User: The target is a CzcE family metal-binding protein from Pseudomonadota.

Target sequence: MTPTQRAALFGSPAPVPTATRTITLASGMKYVNVNSGETVAFKAEAQTVAWTFLESIQGTSVRMSTILPDIPESQGIWVHVSRSKLLTP

Starting minibinder: HISPWEYDPELGMYLRTARINGYDVLFARERVRDDRGRESIRGRVLVFGPGDPPRIAIVVILVPLDRDDPDRTVARVNAALLAIARAFRFQ

Computed backbone of the complex, before any changes:
């Protein structure tokens, strides 16, 4: 299983301008909170990449390095994806 | 062409890979709990289409856990995911 296939469990890459907010990755950062379906830009020293998170019915947590393996600053950070508000009509 | 289920401790789920109908396929299975403590097995199948980047189809199923026979619940999820993968075609 490739890193791209693992990341696909949690969403897809997105164009940076489509992100509604930017989170700057910092040394010592332990977690970030995101919403289901949200597109978020993650700013690292060398680059900024954006990700659209899949809707998660019950929410989920994933290591950021699973989604962004090519970004060294992602190491050690958990992403908490809040449960979907759209799947509860 | 179907791998064994392998537990991934980093992701907290069981994963299986396959090649079905010419597509690469990823299966995921995990035990989940809702706000009221009710447990289910969440199964996912991801079908990767041809091309670069590939189109990706994702199907999610959520099956309530039978606490008297959890292995049967898991077996039902496994069979359902495989059936979905075998039936799937990109247009």
């Amino acid at each position: 299983m490739t890193p791209t296939q693992r990341a696909a469990l949690f969403g897809s890459p997105a164009p940076v301008p489509t992100a509604t907010r930017t989170i700057t990755l910092a040394s010592g950062m332990k977690y970030v909170n995101v919403n289901s379906g949200e597109t978020v830009a993650f700013k690292a020293e060398a680059q900024t990449v954006a990700w659209t998170f899949l809707e998660s019915i019950q929410g989920t947590s994933v290591r950021m390095s699973t989604i962004l393996p090519d970004i060294p600053e992602s190491q050690g950070i958990w992403v908490h994806v809040s449960r979907s508000k759209l799947l509860t009509p | 062409h179907i791998s064994p289920w392998e537990y991934d401790p980093e992701l907290g789920m069981y994963l299986r890979t396959a090649r079905i109908n010419g597509y690469d396929v990823l299966f995921a299975r995990e035990r989940v709990r809702d706000d009221r403590g009710r447990e289910s097995i969440r199964g996912r199948v991801l079908v990767f289409g041809p091309g670069d980047p590939p189109r990706i189809a994702i199907v999610v199923i959520l099956v309530p856990l039978d606490r008297d026979d959890p292995d049967r619940t898991v077996a039902r999820v496994n069979a359902a995911l495989l059936a979905i993968a075998r039936a799937f075609r990109f247009q």

Model: All structures and outcomes here come from a predictive model, and real binding may differ.

User: What does R33P do? The binder's R33, in its third strand, only grazes the target's Q58.

Model: It is predicted to be tolerated, and the starting design stays the reference. Proline brushes Q58 just as lightly, so the arginine's charge and reach seem to add little.

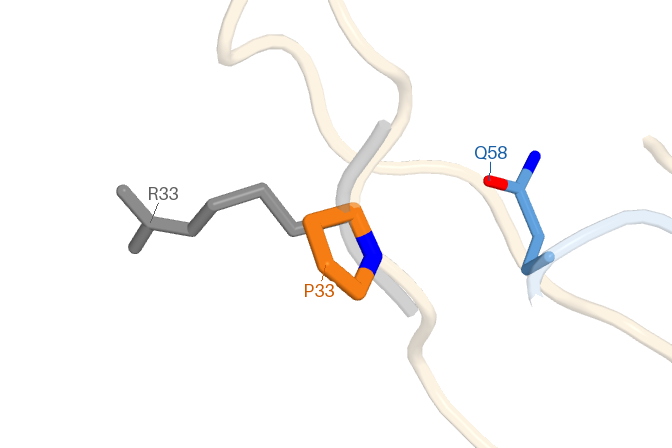
R33P beside target Q58, with the old side chain gray, the new one orange and target residues blue. In every panel, a dashed line is a polar contact in that particular model; the discussion ignores those that don't recur across predictions.

User: And A87T? That alanine sits in the binder's helix and has no steady contact with the target.

Model: The calculation sees essentially no change, so the swap is not kept. Threonine makes no lasting contact either, which probably explains the indifference.

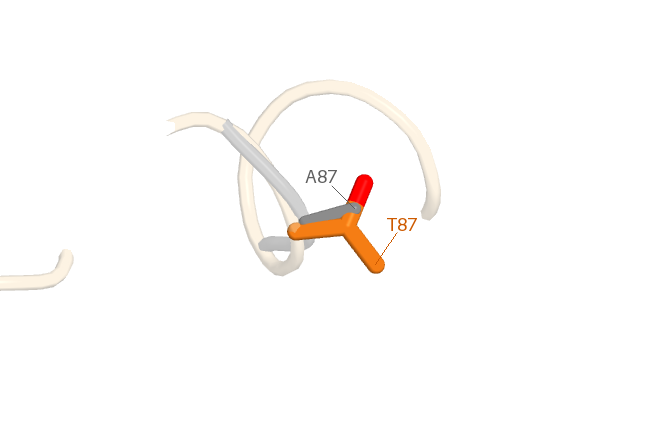
A87T, with the old binder laid onto the new pose and no target residue close enough to draw.

User: L26, in the binder's third strand, rests against the target's M1, Q5 and L9. How does L26H fare?

Model: The modelled interaction stays about level, and the reference is unchanged. Histidine keeps M1 and Q5 and hydrogen-bonds to Q5, but gives up L9. That bond and gains elsewhere, such as binder M13 meeting target F10, may offset the lost hydrophobic contact.

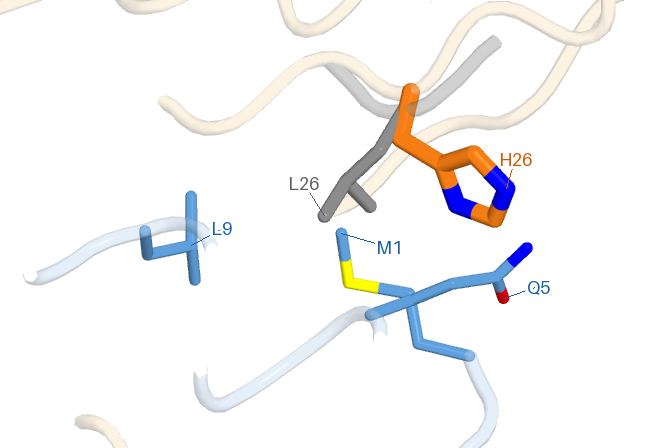
L26H with target M1, Q5 and L9.

User: What about R42Q? The binder's R42, in the fourth strand, skims the target loop from S56 to G59.

Model: The modelled interaction gets much stronger, and this mutant becomes the reference. Glutamine itself only brushes target I57 here, but binder V32 gains contact with I57, while binder D34 and D35 settle against target P89 and R83. Removing a long, charged side chain may let this part of the binder sit better.

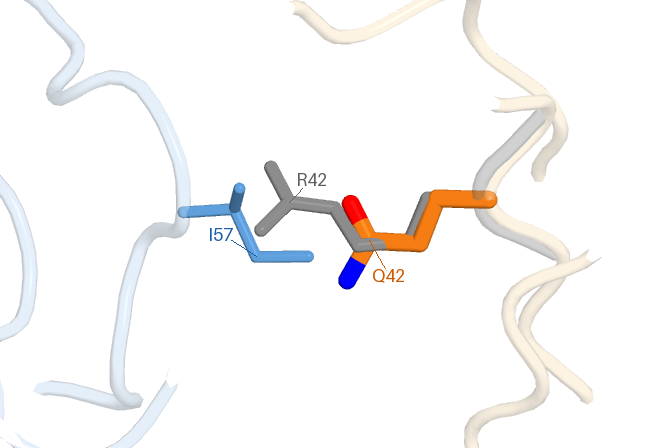
R42Q near target I57, with the old binder laid onto the new pose.

User: Take L26G/I58A. Binder L26 lies against target M1, Q5 and L9, and binder I58, in the fifth strand, now just grazes target A8.

Model: This is predicted to be advantageous, and both swaps enter the reference. Glycine retains only a faint touch on M1, while alanine meets target L54. The pose shifts: binder M13 moves from target L9 to F10, and binder T17 and A28 reach target M1 and L9, though some contacts with target I57 and Q58 go. Smaller residues may allow a better seating, but neither swap can be credited alone.

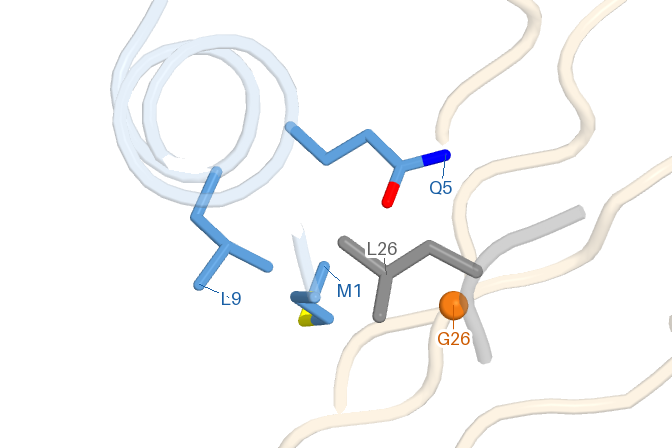
L26G with target M1, Q5 and L9.

User: Binder V60, also in the fifth strand, leans on target I57. What happens with V60L?

Model: It is expected to hurt badly, so valine stays. Leucine still touches I57, but hydrogen bonds from binder Q42 to the target's G59 backbone and from binder R44 to target S56 disappear. The longer side chain may push the loop out of position for those bonds.

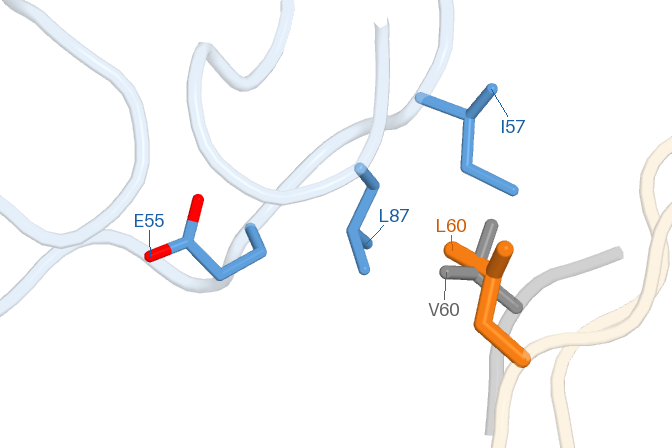
V60L with target E55, I57 and L87.

User: And A58P, where the binder's alanine touches target L54?

Model: The prediction hardly moves, and the reference keeps alanine. Proline maintains the L54 contact, although binder F48 loses target A8. A compact, nonpolar residue seems sufficient here.

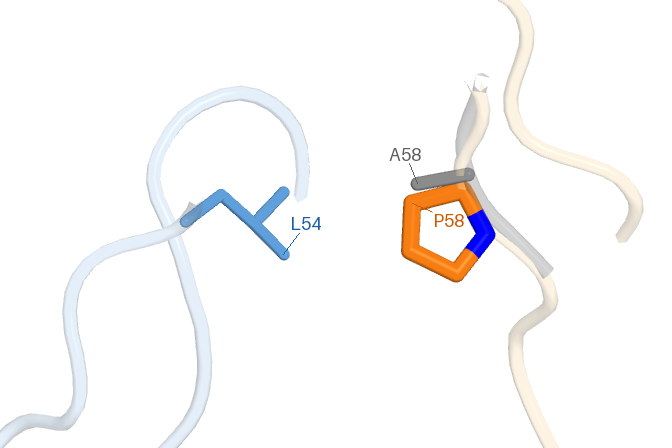
A58P beside target L54.

User: How about L11D/V60A? L11, in a binder loop, nestles against target R6 and F10, and binder V60 meets target I57.

Model: The calculation strongly disfavors the pair, and it is dropped. Aspartate hydrogen-bonds to target T66 and the R63 backbone instead of covering R6 and F10. Alanine has no steady contact, and binder L15 and A58 lose target M1 and L54. The new polar bonds probably cannot replace so much hydrophobic contact, though the share of each swap is unknown.

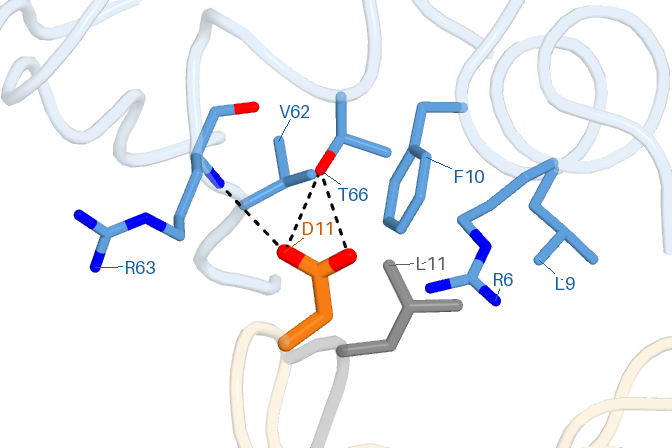
L11D with target R6, L9, F10, V62, R63 and T66.

User: Consider L46M/F48E in the binder's fourth strand. L46 contacts A8 and L9 of the target's helix, and F48 contacts Q5 and A8.

Model: The modelled interaction gets weaker, so neither is kept. The pose shifts, with methionine against target M1, Q5 and L9, and glutamate hydrogen-bonding to target T2. Both leave A8, and binder E30 and Q42 lose their bonds to target T60 and the I57 backbone. The new seating may suit the target's first residues at the expense of its loop.

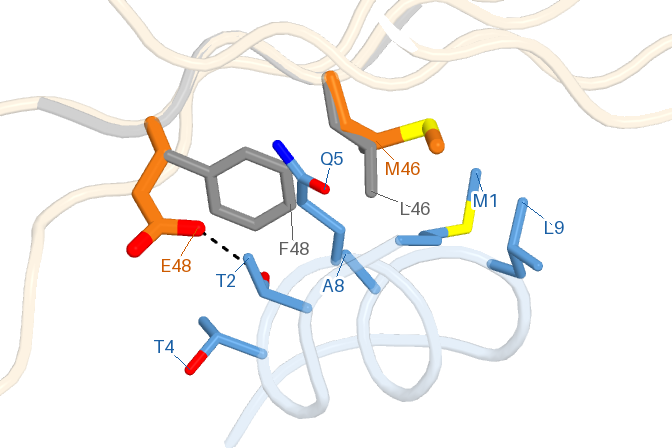
L46M/F48E with target M1, T2, T4, Q5, A8 and L9, the old binder laid onto the new pose.

User: What of L11Q/L15I? Binder L11 covers target R6 and F10, and L15, in the second strand, touches target M1.

Model: These are predicted to be damaging, and the reference stands. Glutamine keeps F10 and hydrogen-bonds to target T66 but leaves R6, while isoleucine still meets M1. A polar residue at 11 may again be a poor trade for leucine, although the swap at 15 could contribute.

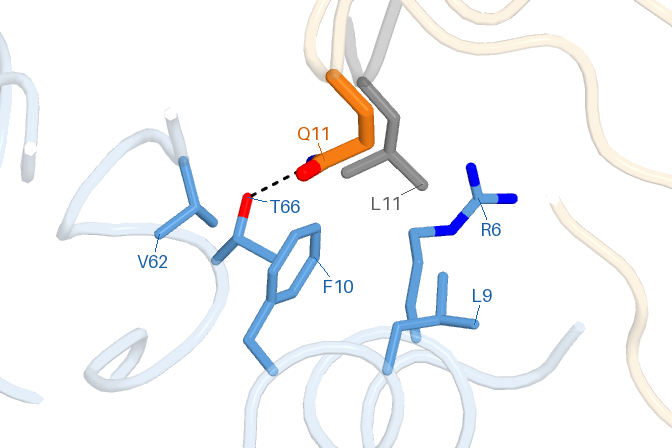
L11Q with target R6, L9, F10, V62 and T66.

User: And A58V/L62V in the fifth strand? Binder A58 touches target L54, and binder L62 lies against target I57 and Q58.

Model: The pair is expected to hurt and is not carried forward. V58 only grazes L54, and V62 keeps I57 but not Q58. Binder R33 gains a backbone bond to target Q58, yet binder A28, E30 and Q42 lose their links to target L9, T60 and I57. Valine's branching close to the backbone may fit poorly at either site.

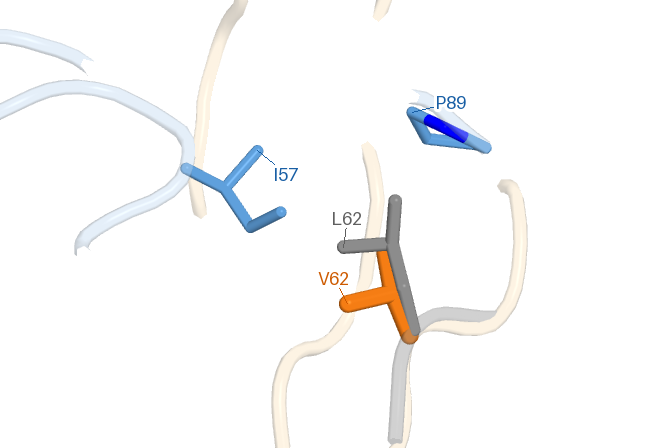
L62V with target I57 and P89, the old binder laid onto the new pose.

User: Binder R44, in the fourth strand, hydrogen-bonds to the target's L9 backbone and to S56. What does R44N do?

Model: The modelled interaction gets far weaker, so arginine stays. Asparagine merely brushes L9, and binder E30 and Q42 also lose bonds to target T60 and the I57 and Q58 backbone. Arginine probably has the length and hydrogen-bond donors to span the target's helix and loop, steadying its own neighbours as well.

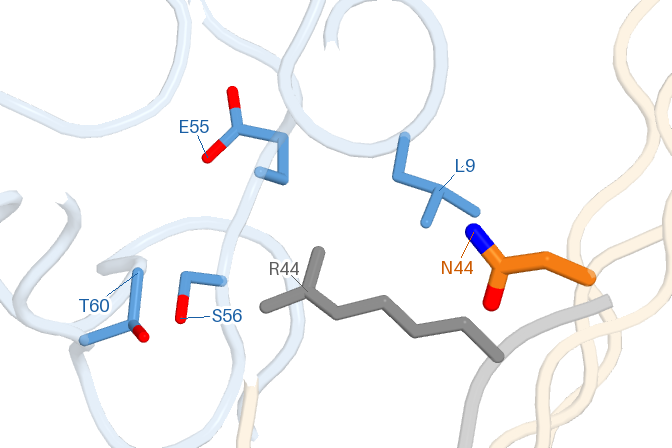
R44N with target L9, E55, S56 and T60.

User: What about E10D/Q42N? E10, in a binder loop, forms a salt bridge with target R63, and binder Q42 now hydrogen-bonds to the backbone of target I57, Q58 and G59.

Model: A large loss is predicted, and both swaps are discarded. Aspartate preserves the salt bridge, but asparagine makes no steady contact. Binder E30, R44 and V60 also lose target T60, S56 and I57. Position 42 is the likelier cause, since an amide one carbon shorter may not reach the loop, but this mutant does not isolate it.

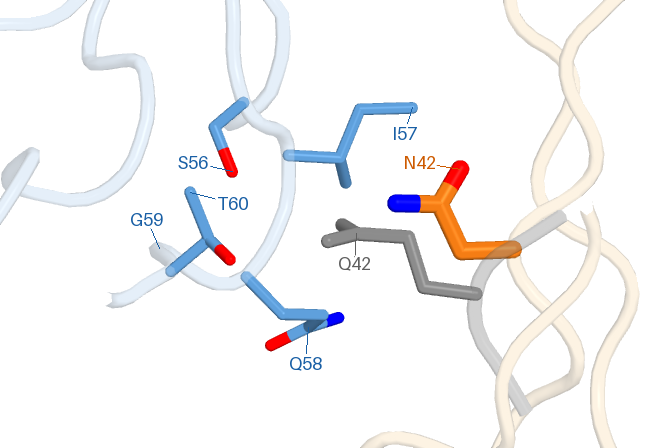
Q42N with target S56, I57, Q58, G59 and T60.

User: How does R33P/L62A fare? Binder R33 has no steady contact at this point, and binder L62 sits against target I57 and Q58.

Model: The calculation favors it, making this mutant the reference. Proline lightly touches target Q58 and R83, and alanine keeps I57. Binder D34, R44 and V60 gain close contact with target Q58, L9 and L54, while binder T17 and F48 lose target M1 and A8. Less bulk at 62 and a stiffer backbone at 33 may help the loop settle. R33P alone was neutral, but in a different background, so the credit remains shared.

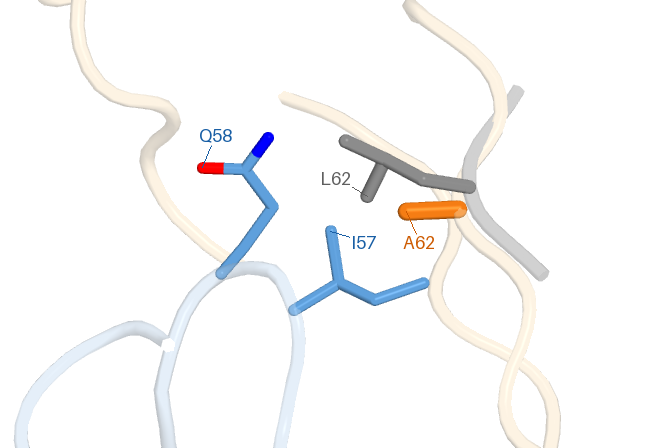
L62A with target I57 and Q58.

User: Take E30K/D34E in the third strand. Binder E30 hydrogen-bonds to target T60, while binder D34 touches target Q58 and bonds to R83 through its own backbone.

Model: This is predicted to be very damaging, and the reference holds. Lysine finds no steady partner, and E34 keeps Q58 but loses the R83 bond. Binder D35 forms a salt bridge with R83, but binder Q42 loses its bonds to the target's I57 and Q58 backbone. Lysine cannot accept a hydrogen bond as glutamate does, which may be part of the cost.

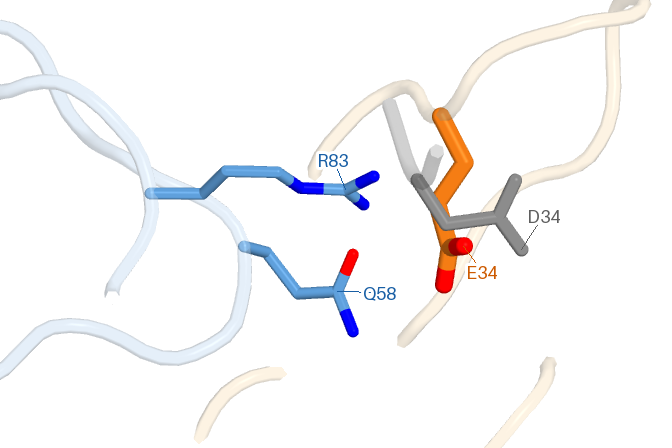
D34E with target Q58 and R83.

User: And E30D/D34E, starting from those same contacts with target T60, Q58 and R83?

Model: It too is expected to hurt greatly and is not kept. Aspartate retains the charge but seems too short to reach T60, and E34 again lacks the R83 bond. Binder Q42 and R44 lose their G59 bond and close L9 contact on the target, despite a new salt bridge from binder E10 to target R6. Because both mutants include D34E, its effect cannot be separated from the loss of E30.

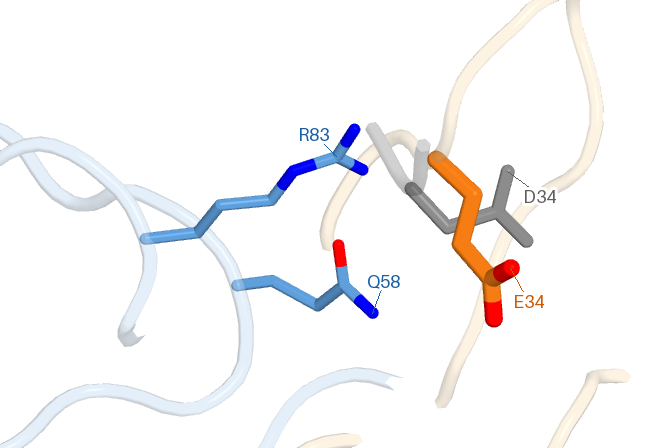
D34E, from the E30D/D34E mutant, with target Q58 and R83.

User: Which design is best overall, and what does this target want?

Model: The best carries L26G/R33P/R42Q/I58A/L62A. It is predicted to be far better than the start, with a confidently modelled interface.

Final sequence: HISPWEYDPELGMYLRTARINGYDVGFARERVPDDRGRESIQGRVLVFGPGDPPRIAAVVIAVPLDRDDPDRTVARVNAALLAIARAFRFQ

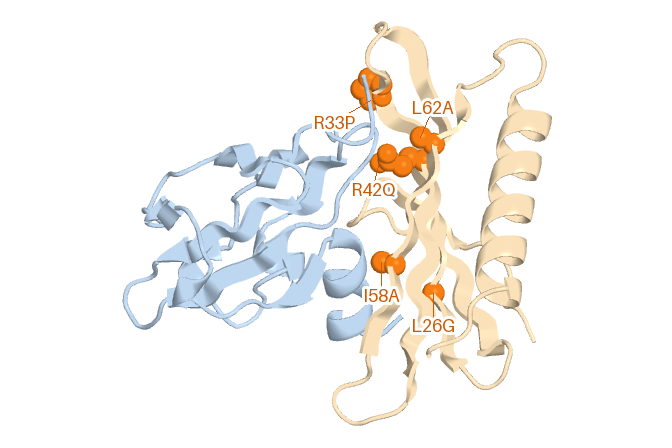
The final complex, with the target pale blue, the binder pale orange and side chains that differ from the start as orange spheres.

The predictions favor hydrophobic cover for the target's opening stretch and helix. Binder L11 and M13 meet F10, binder L15 meets M1, and binder A28, L46 and F48 cover Q5, A8 and L9 between them. Nearby, the binder's acidic D8 and E10 pair with target R6 and R63.

Around the target's L54 to T60 stretch, they favor polar side chains of well-matched length: glutamine at binder 42 for the loop backbone, arginine at 44 to link L9 and S56, and glutamate at 30 for T60. Binder D34 and D35 add contacts with target Q58 and R83. Compact nonpolar residues suit target L54 and I57, with alanine at binder 58 and 62 and valine at 60, while binder 26 needs no large side chain.

The calculations argue most directly against arginine at binder 42, asparagine at 44 and leucine at 60. With less certainty, since the swaps came in pairs, they also discourage polar residues at 11, glutamate at 34 or 48, and shortening E30 or Q42.